Designing a nanobody against the PRC barrel domain of RimM

How does a binder hold a surface that mixes aromatic side chains, charged groups and the edge of a strand? Nonpolar groups gain from leaving water, while polar groups need new partners when they are buried. This is the problem posed by the PRC barrel domain of ribosome maturation factor RimM from Thiobacillus denitrificans.

Target sequence: ENEFYWSDLIGLTVMNREGVELGKVDSLMESGAHDLLVVKGRREHLIPFVAAFVGKVDLAGGTVEVDWGEDY

Starting nanobody: EVQLAESGGGLVEPGGSLRLSCAASGRLEDYHGVGWGRQAPGKQRELVATILQGNIKMYVDSVKGRFTISRDNAKNTVYLQMNSLKPEDTAVYYCNAYRLEGKVPKTDSWGQGTQVTVSS

This is the structural model for those sequences.
Amino acid sequence: ENEFYWSDLIGLTVMNREGVELGKVDSLMESGAHDLLVVKGRREHLIPFVAAFVGKVDLAGGTVEVDWGEDY
Amino acid sequence: EVQLAESGGGLVEPGGSLRLSCAASGRLEDYHGVGWGRQAPGKQRELVATILQGNIKMYVDSVKGRFTISRDNAKNTVYLQMNSLKPEDTAVYYCNAYRLEGKVPKTDSWGQGTQVTVSS
């Protein structure tokens, strides 16, 4: 199944659905009922994991796809 | 707003098992994230396991290999199967569900909680 641990996300390259690399997952920040991915690239993105997590997590390839804008 | 009711907690010896259930008043299929959190005495609530869109399941590291989250959409119920329980799993376990408005998460509800106590 598609089962993952939160720690598995650290270090993955974050790609949006348009193929833009947003950065790498640096850490997780707790935000009540959900966690935020702290993504560091050309700029910092704080991505609500539940809100942005609509794509594939590829641990072997080292990527996670999110529905998140480059200028968000 | 969905109403959530947890059940299945109790007192269990280390190494034992419990199965938590969370009954929802609405369709769980309509939610982007459903799952379980827990709060031990004197600690902040932490997420334990969550089912996301695409049936992606996420777990906190401390329950690796011991807990399994599942849901039954026909019954509007989320389950947490807890095996190999340890004293550090002692906490009030809360069910939660939420949906997005656009790209903004909206926390809809937390239940009242069910106590799990792991003690010899």

Numbering runs sequentially along each chain and follows no antibody scheme. All structures and binding effects here are computed, and none has been tested by experiment.

Initially, binder Lys57 and Tyr59 in CDR2, the second binding loop, make backbone hydrogen bonds with target Asn2, Phe4 and Trp6. Each round mutates the incumbent, the best binder so far.

Round 1. Problem: Does asparagine 96 to glycine favour binding or disfavour it? Solution: Neither, the prediction suggests. In CDR3, Asn96 has no steady target contact, and glycine only grazes target Ala33. New contacts between binder Leu47 and target Glu30 bring no evident benefit, so the starting design stays.

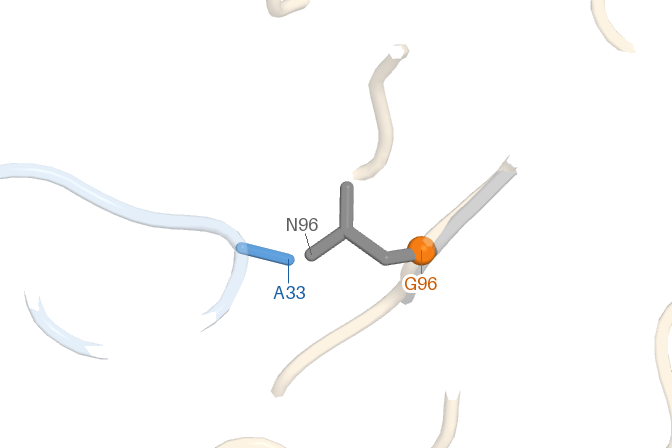
Asparagine 96 to glycine near target Ala33, with the old binder overlaid on the new pose, the old residue gray, the new orange and the target blue. These views use one predicted model apiece and draw its polar contacts as dashes; the text follows the consensus of the predictions, so the two can differ.

Round 2. Problem: Is the effect of glycine 33 to serine with glutamine 53 to isoleucine positive, negative or null? Solution: Positive for predicted affinity. In CDR2, Gln53 scarcely reaches target Phe53, whereas isoleucine packs against target Phe53 and Val54, plausibly a better nonpolar match. Position 33 in CDR1 still just brushes target Val50, but neighbouring His32 gains hydrogen bonds to the backbone of target Val50 and Ala51. Neither mutation can be credited alone, and both are carried forward.

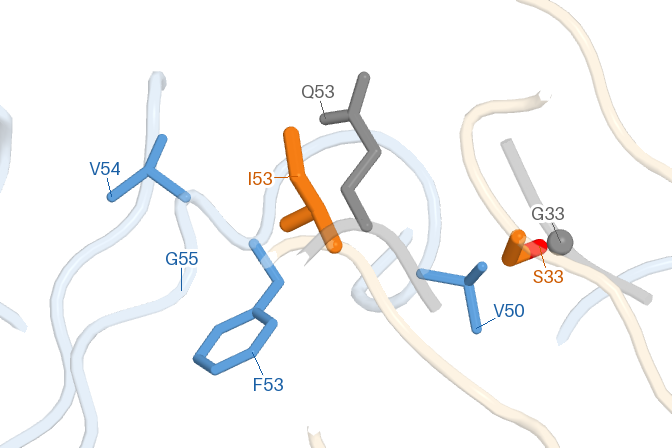
Glutamine 53 to isoleucine and glycine 33 to serine, with target Val50, Phe53 and Val54.

Round 3. Problem: Do leucine 52 to threonine and isoleucine 56 to leucine make a gain-of-binding variant? Solution: No, it loses predicted binding. Both original CDR2 side chains touch target Phe4 and Phe53. Thr52 keeps only target Val50, while Leu56 trades target Phe53 and Gly55 for Phe49 and Val54. Binder His32 also loses its hydrogen bonds. The incumbent stands.

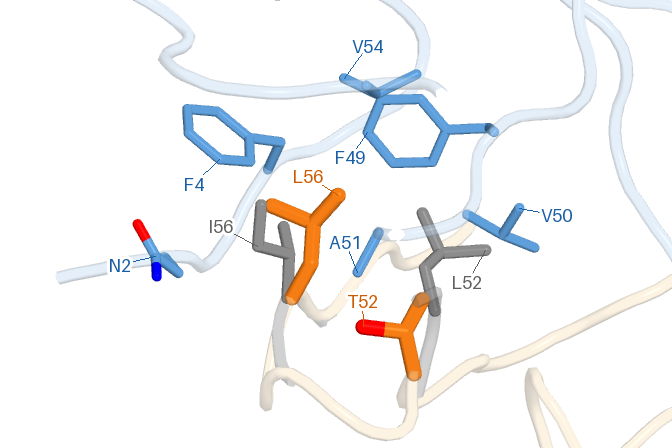
Leucine 52 to threonine and isoleucine 56 to leucine, overlaid near target Phe4, Phe49 and Val50.

Round 4. Problem: Is methionine 58 to leucine with lysine 103 to arginine likely to gain or lose affinity? Solution: It is predicted to lose. In CDR2, Leu58 adds target Tyr5 and Leu9 to methionine's contacts. In CDR3, Arg103 rests against target Trp68 and Tyr72 but gives up lysine's salt bridge to target Asp67. Binder His32 loses its bonds too, and the pair is dropped.

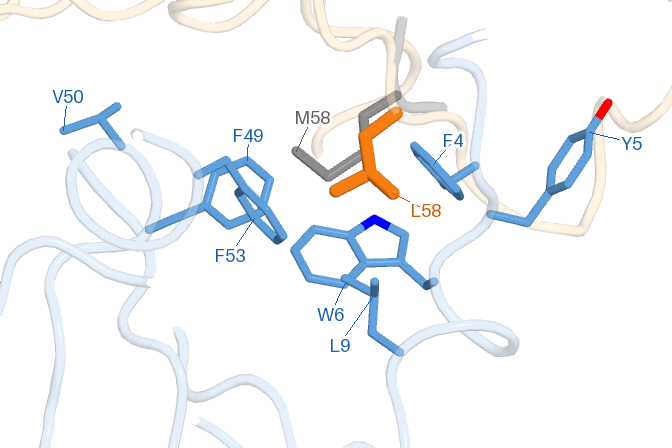
Methionine 58 to leucine among target Phe4, Tyr5, Trp6 and Phe49.

Round 5. Problem: Do histidine 32 to aspartate and isoleucine 53 to serine favour binding or disfavour it? Solution: They strongly disfavour it in the model. Asp32 touches target Val50 without histidine's hydrogen bonds, the small polar Ser53 leaves target Phe53 and Val54, and the pose shifts. Either loss could contribute, and the incumbent remains.

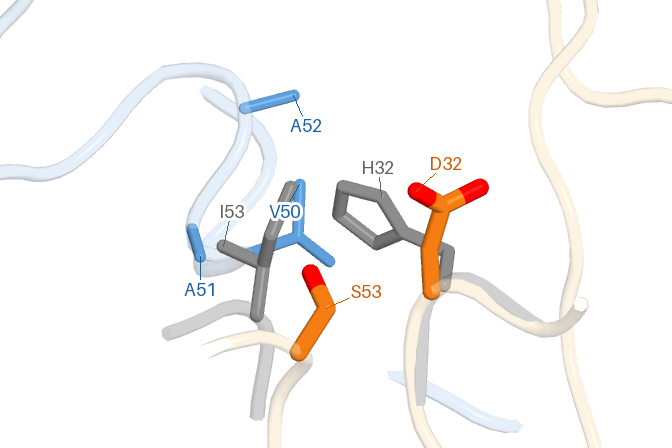
Histidine 32 to aspartate and isoleucine 53 to serine, overlaid near target Val50, Ala51 and Ala52.

Round 6. Problem: Is the effect of leucine 52 to threonine alone positive, negative or null? Solution: Negative for computed affinity. Threonine gains a hydrogen bond to the backbone of target Phe53 but surrenders leucine's contacts with target Phe4 and Val50. The new bond apparently cannot repay the lost nonpolar packing, so leucine stays.

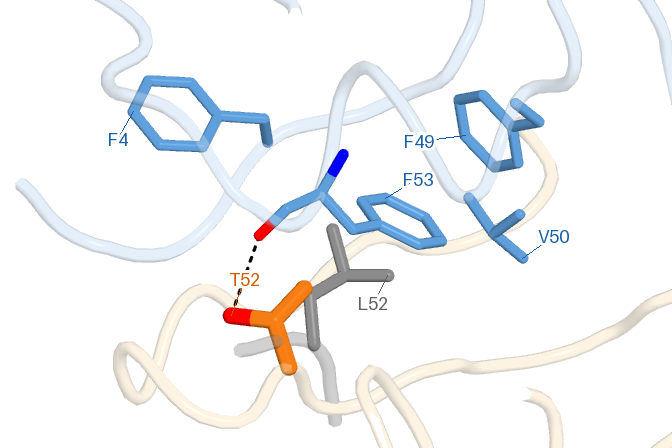
Leucine 52 to threonine beside target Phe4, Val50 and Phe53.

Round 7. Problem: Should tyrosine 59 to glutamate be considered a gain-of-binding variant? Solution: No, predicted binding falls sharply. Besides its backbone bonds, Tyr59 lies against target Glu3 and Tyr5. The variant cannot be placed reliably, so its contacts are unknown. Removing a ring and bringing negative charge near target Glu3 are possible causes. Tyrosine is kept.

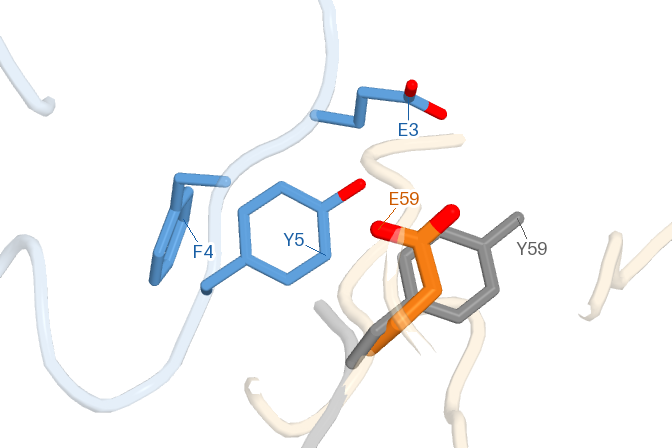
Tyrosine 59 to glutamate, laid onto the earlier pose beside target Glu3, Phe4 and Tyr5.

Round 8. Problem: Is leucine 52 to serine with lysine 103 to arginine likely to gain or lose affinity? Solution: A loss is expected. Of leucine's partners, Ser52 retains only a faint touch on target Phe53. Arg103 exchanges the salt bridge with target Asp67 for contact with target Tyr72. Both changes may cost something, and neither is retained.

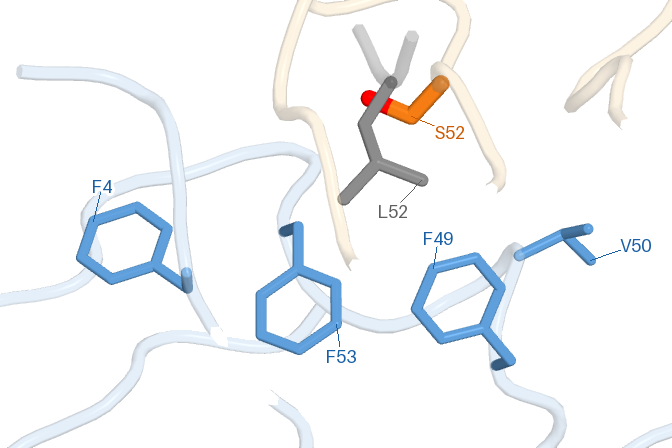
Leucine 52 to serine beside target Phe4, Val50 and Phe53.

Round 9. Problem: Do isoleucine 56 to valine and tyrosine 59 to phenylalanine favour binding or disfavour it? Solution: They disfavour it, as modelled. The shorter Val56 keeps target Phe4 and Phe53 but loses Asn2 and Gly55. Phe59 preserves tyrosine's contacts, while binder His32 loses its bonds. Valine is a suspect, though the missing hydroxyl could also matter. The incumbent holds.

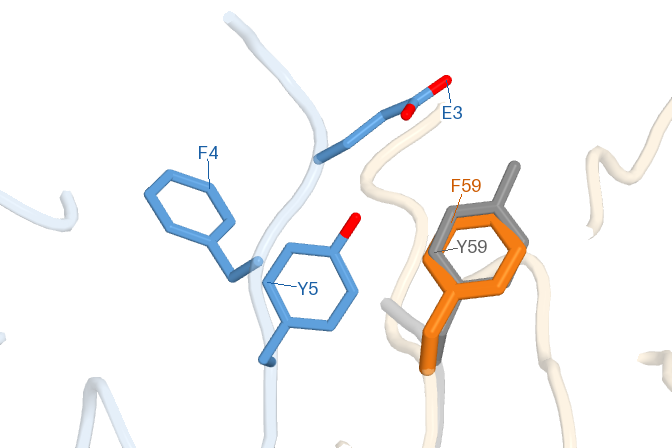
Tyrosine 59 to phenylalanine beside target Glu3, Phe4 and Tyr5.

Round 10. Problem: Is the effect of asparagine 55 to leucine positive, negative or null? Solution: Negative for predicted affinity. Either CDR2 side chain merely skims target Asn2, so local contacts do not explain the result. Binder His32 loses its hydrogen bonds, suggesting an indirect effect. Asparagine stays.

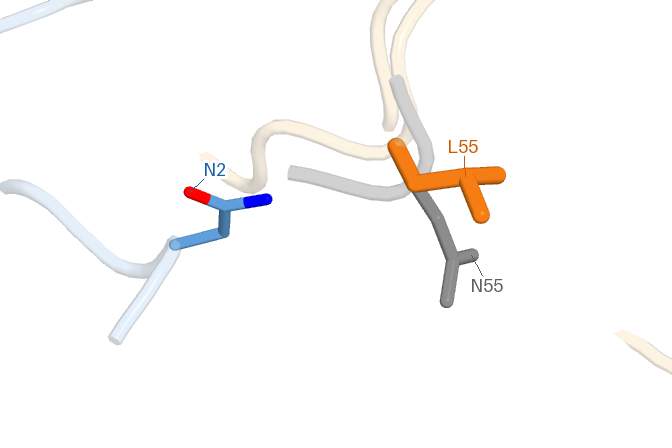
Asparagine 55 to leucine near target Asn2.

Round 11. Problem: Should tyrosine 98 to glutamate count as a gain-of-binding variant? Solution: No, it loses binding in the model. In CDR3, Tyr98 lies against target His34 and Ala51, whereas glutamate hydrogen-bonds to that histidine and touches target Val50. Stripping water from a charged group may cost more than the bond returns, and binder His32 again lets go. The mutation is dropped.

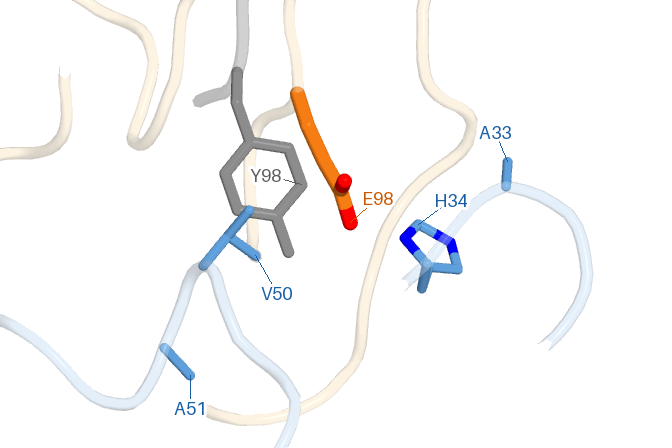
Tyrosine 98 to glutamate with target His34, Val50 and Ala51.

Round 12. Problem: Is methionine 58 to leucine alone likely to gain or lose affinity? Solution: It is predicted to gain. Leucine keeps methionine's contacts with target Phe4, Trp6 and Phe49 and adds Tyr5. A branched, less flexible side chain may fit this aromatic cluster better. Leu58 joins the incumbent, and the loss in round 4 now points to binder Arg103.

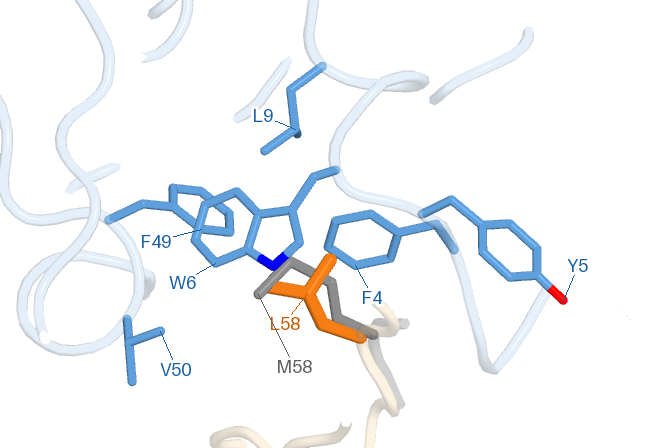
Methionine 58 to leucine among target Phe4, Tyr5, Trp6 and Phe49.

Round 13. Problem: Do histidine 32 to aspartate and tyrosine 98 to leucine favour binding or disfavour it? Solution: They are predicted to disfavour it greatly. Asp32 again lacks the bonds to target Val50 and Ala51, while Leu98 keeps target His34 but loses Ala51. Both Asp32 variants fare very poorly, which casts suspicion on aspartate without isolating it. The incumbent is unchanged.

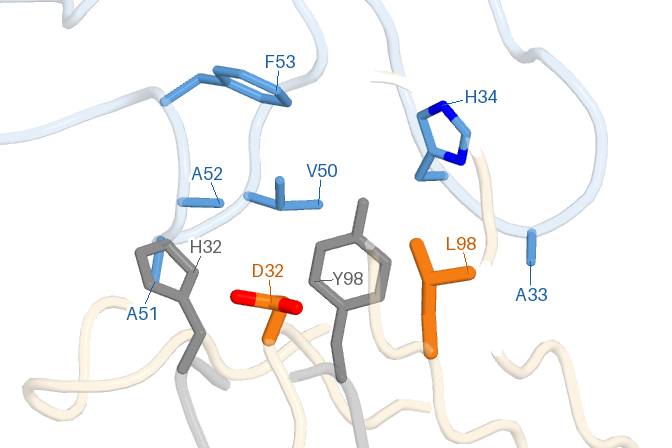
Histidine 32 to aspartate and tyrosine 98 to leucine, with target His34, Val50 and Ala51.

Round 14. Problem: Is the effect of isoleucine 56 to leucine with lysine 106 to valine positive, negative or null? Solution: Strongly negative for modelled affinity. Leu56 keeps target Phe4 but exchanges Phe53 and Gly55 for Asn2 and Val57. Position 106 in CDR3 makes no lasting target contact before or after. Neither mutation is kept.

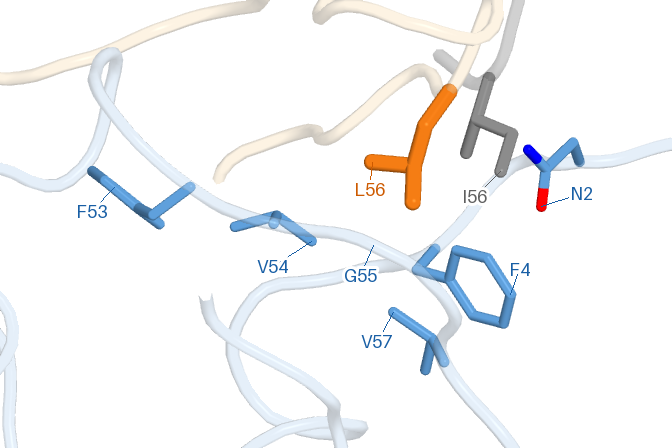
Isoleucine 56 to leucine with target Asn2, Phe4, Phe53 and Val57.

Round 15. Problem: Is valine 104 to glycine a gain-of-binding variant? Solution: No, computed binding weakens. Neither residue at this CDR3 position steadily touches the target, so contacts offer no explanation. The incumbent stands.

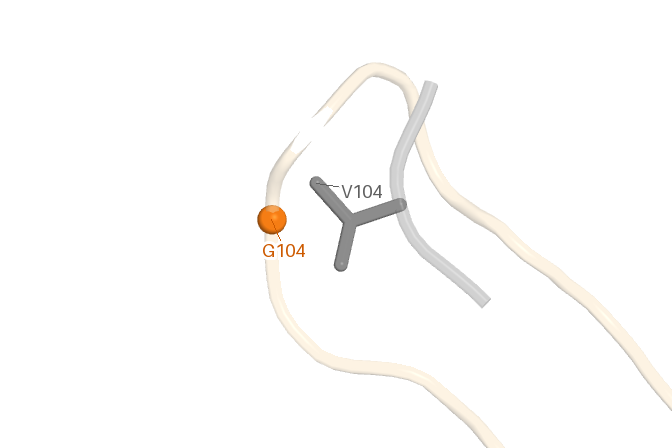
Valine 104 to glycine, with no target residue close enough to draw.

Round 16. Problem: Is serine 33 to tryptophan with tyrosine 59 to methionine likely to gain or lose affinity? Solution: A large loss is predicted. Where serine grazes target Val50, tryptophan presses on target His34, Asp35 and Val50. Met59 keeps tyrosine's contacts, but the pose shifts and binder Leu52 leaves target Phe4 and Phe53. Tryptophan's bulk may displace the binder, though methionine could share the blame. Both are discarded.

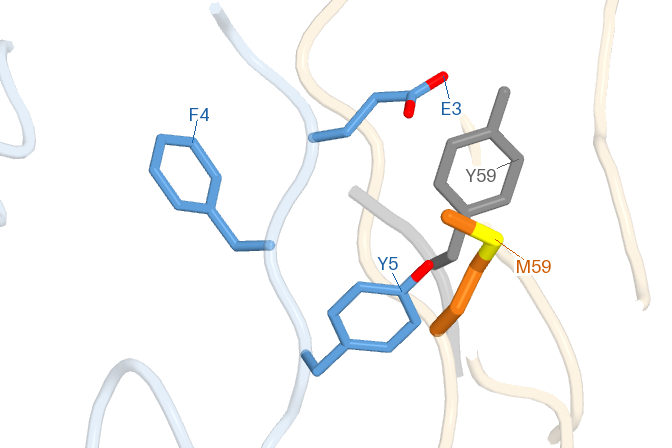
Tyrosine 59 to methionine beside target Glu3, Phe4 and Tyr5.

Round 17. Problem: Does isoleucine 56 to leucine alone favour binding or disfavour it? Solution: It strongly disfavours predicted binding. Leucine again leaves target Phe53 and Gly55 for Asn2 and Val57, and binder Leu52 and Ile53 lose packing too. Because the side chains are isomers, the position of the branch probably matters. This mutation could account for round 14 by itself, and isoleucine stays.

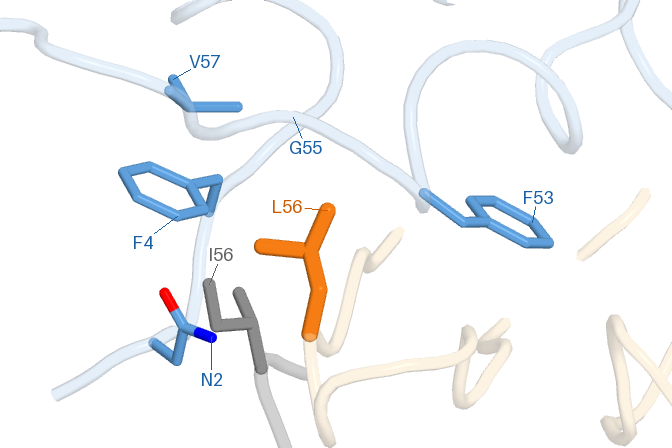
Isoleucine 56 to leucine with target Phe4, Phe53, Gly55 and Val57.

Round 18. Problem: Is the effect of tyrosine 98 to leucine with valine 104 to glycine positive, negative or null? Solution: Positive for predicted affinity. Leu98 keeps target Ala51 and releases His34, while Gly104 still has no steady partner. Binder Ile53 gains contact with target Phe53, and binder Lys106 with target Ala51. Since glycine alone fares worse, leucine appears to supply the benefit, though it may depend on glycine being present. Both enter the incumbent.

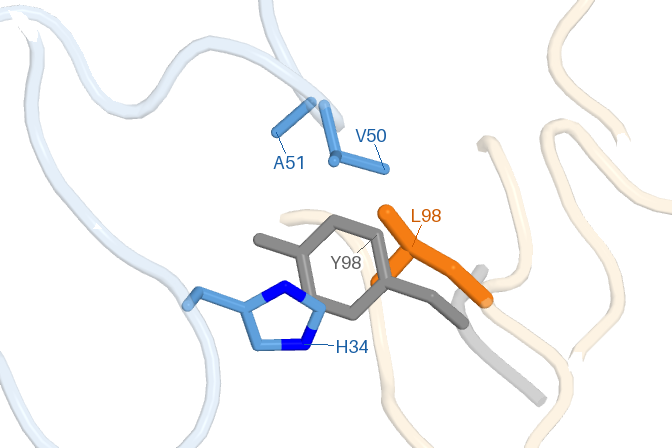
Tyrosine 98 to leucine with target His34, Val50 and Ala51.

The best design overall is that of round 18, carrying Ser33, Ile53, Leu58, Leu98 and Gly104. It is predicted to bind far better than the start, with a confidently modelled interface.

Final sequence: EVQLAESGGGLVEPGGSLRLSCAASGRLEDYHSVGWGRQAPGKQRELVATILIGNIKLYVDSVKGRFTISRDNAKNTVYLQMNSLKPEDTAVYYCNALRLEGKGPKTDSWGQGTQVTVSS

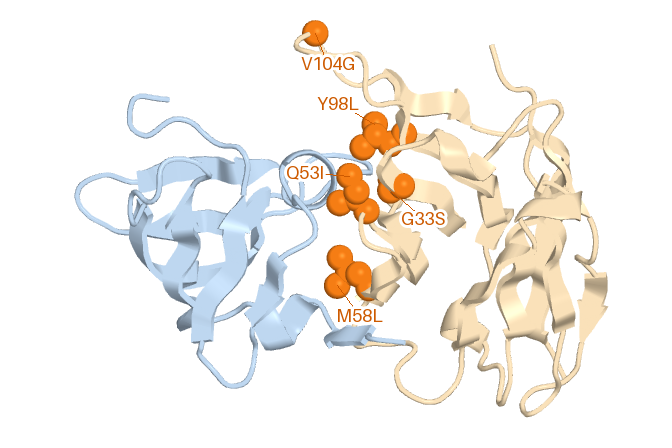
The final complex, with the target pale blue, the binder pale orange and side chains that differ from the start as orange spheres.

What, then, does this target want? The predictions favour a CDR2 that pairs its backbone with target Asn2, Phe4 and Trp6 through binder Lys57 and Tyr59, with the tyrosine ring against target Glu3 and Tyr5. Around that pairing they favour branched nonpolar side chains of particular shapes: binder Leu52 and Ile56 against target Phe4 and Phe53, binder Ile53 against target Phe53 and Val54, and binder Leu58 in the aromatic cluster.

Outside CDR2, they favour binder His32 bonded to the backbone around target Val50, a small residue at binder position 33, and binder Leu98 on target Ala51 when accompanied by Gly104. In the binder, they argue against small polar residues at 52, leucine at 55 or 56, and glutamate at 59 or 98. On the less direct evidence of paired mutations, they also disfavour aspartate at 32, tryptophan at 33 and arginine at 103.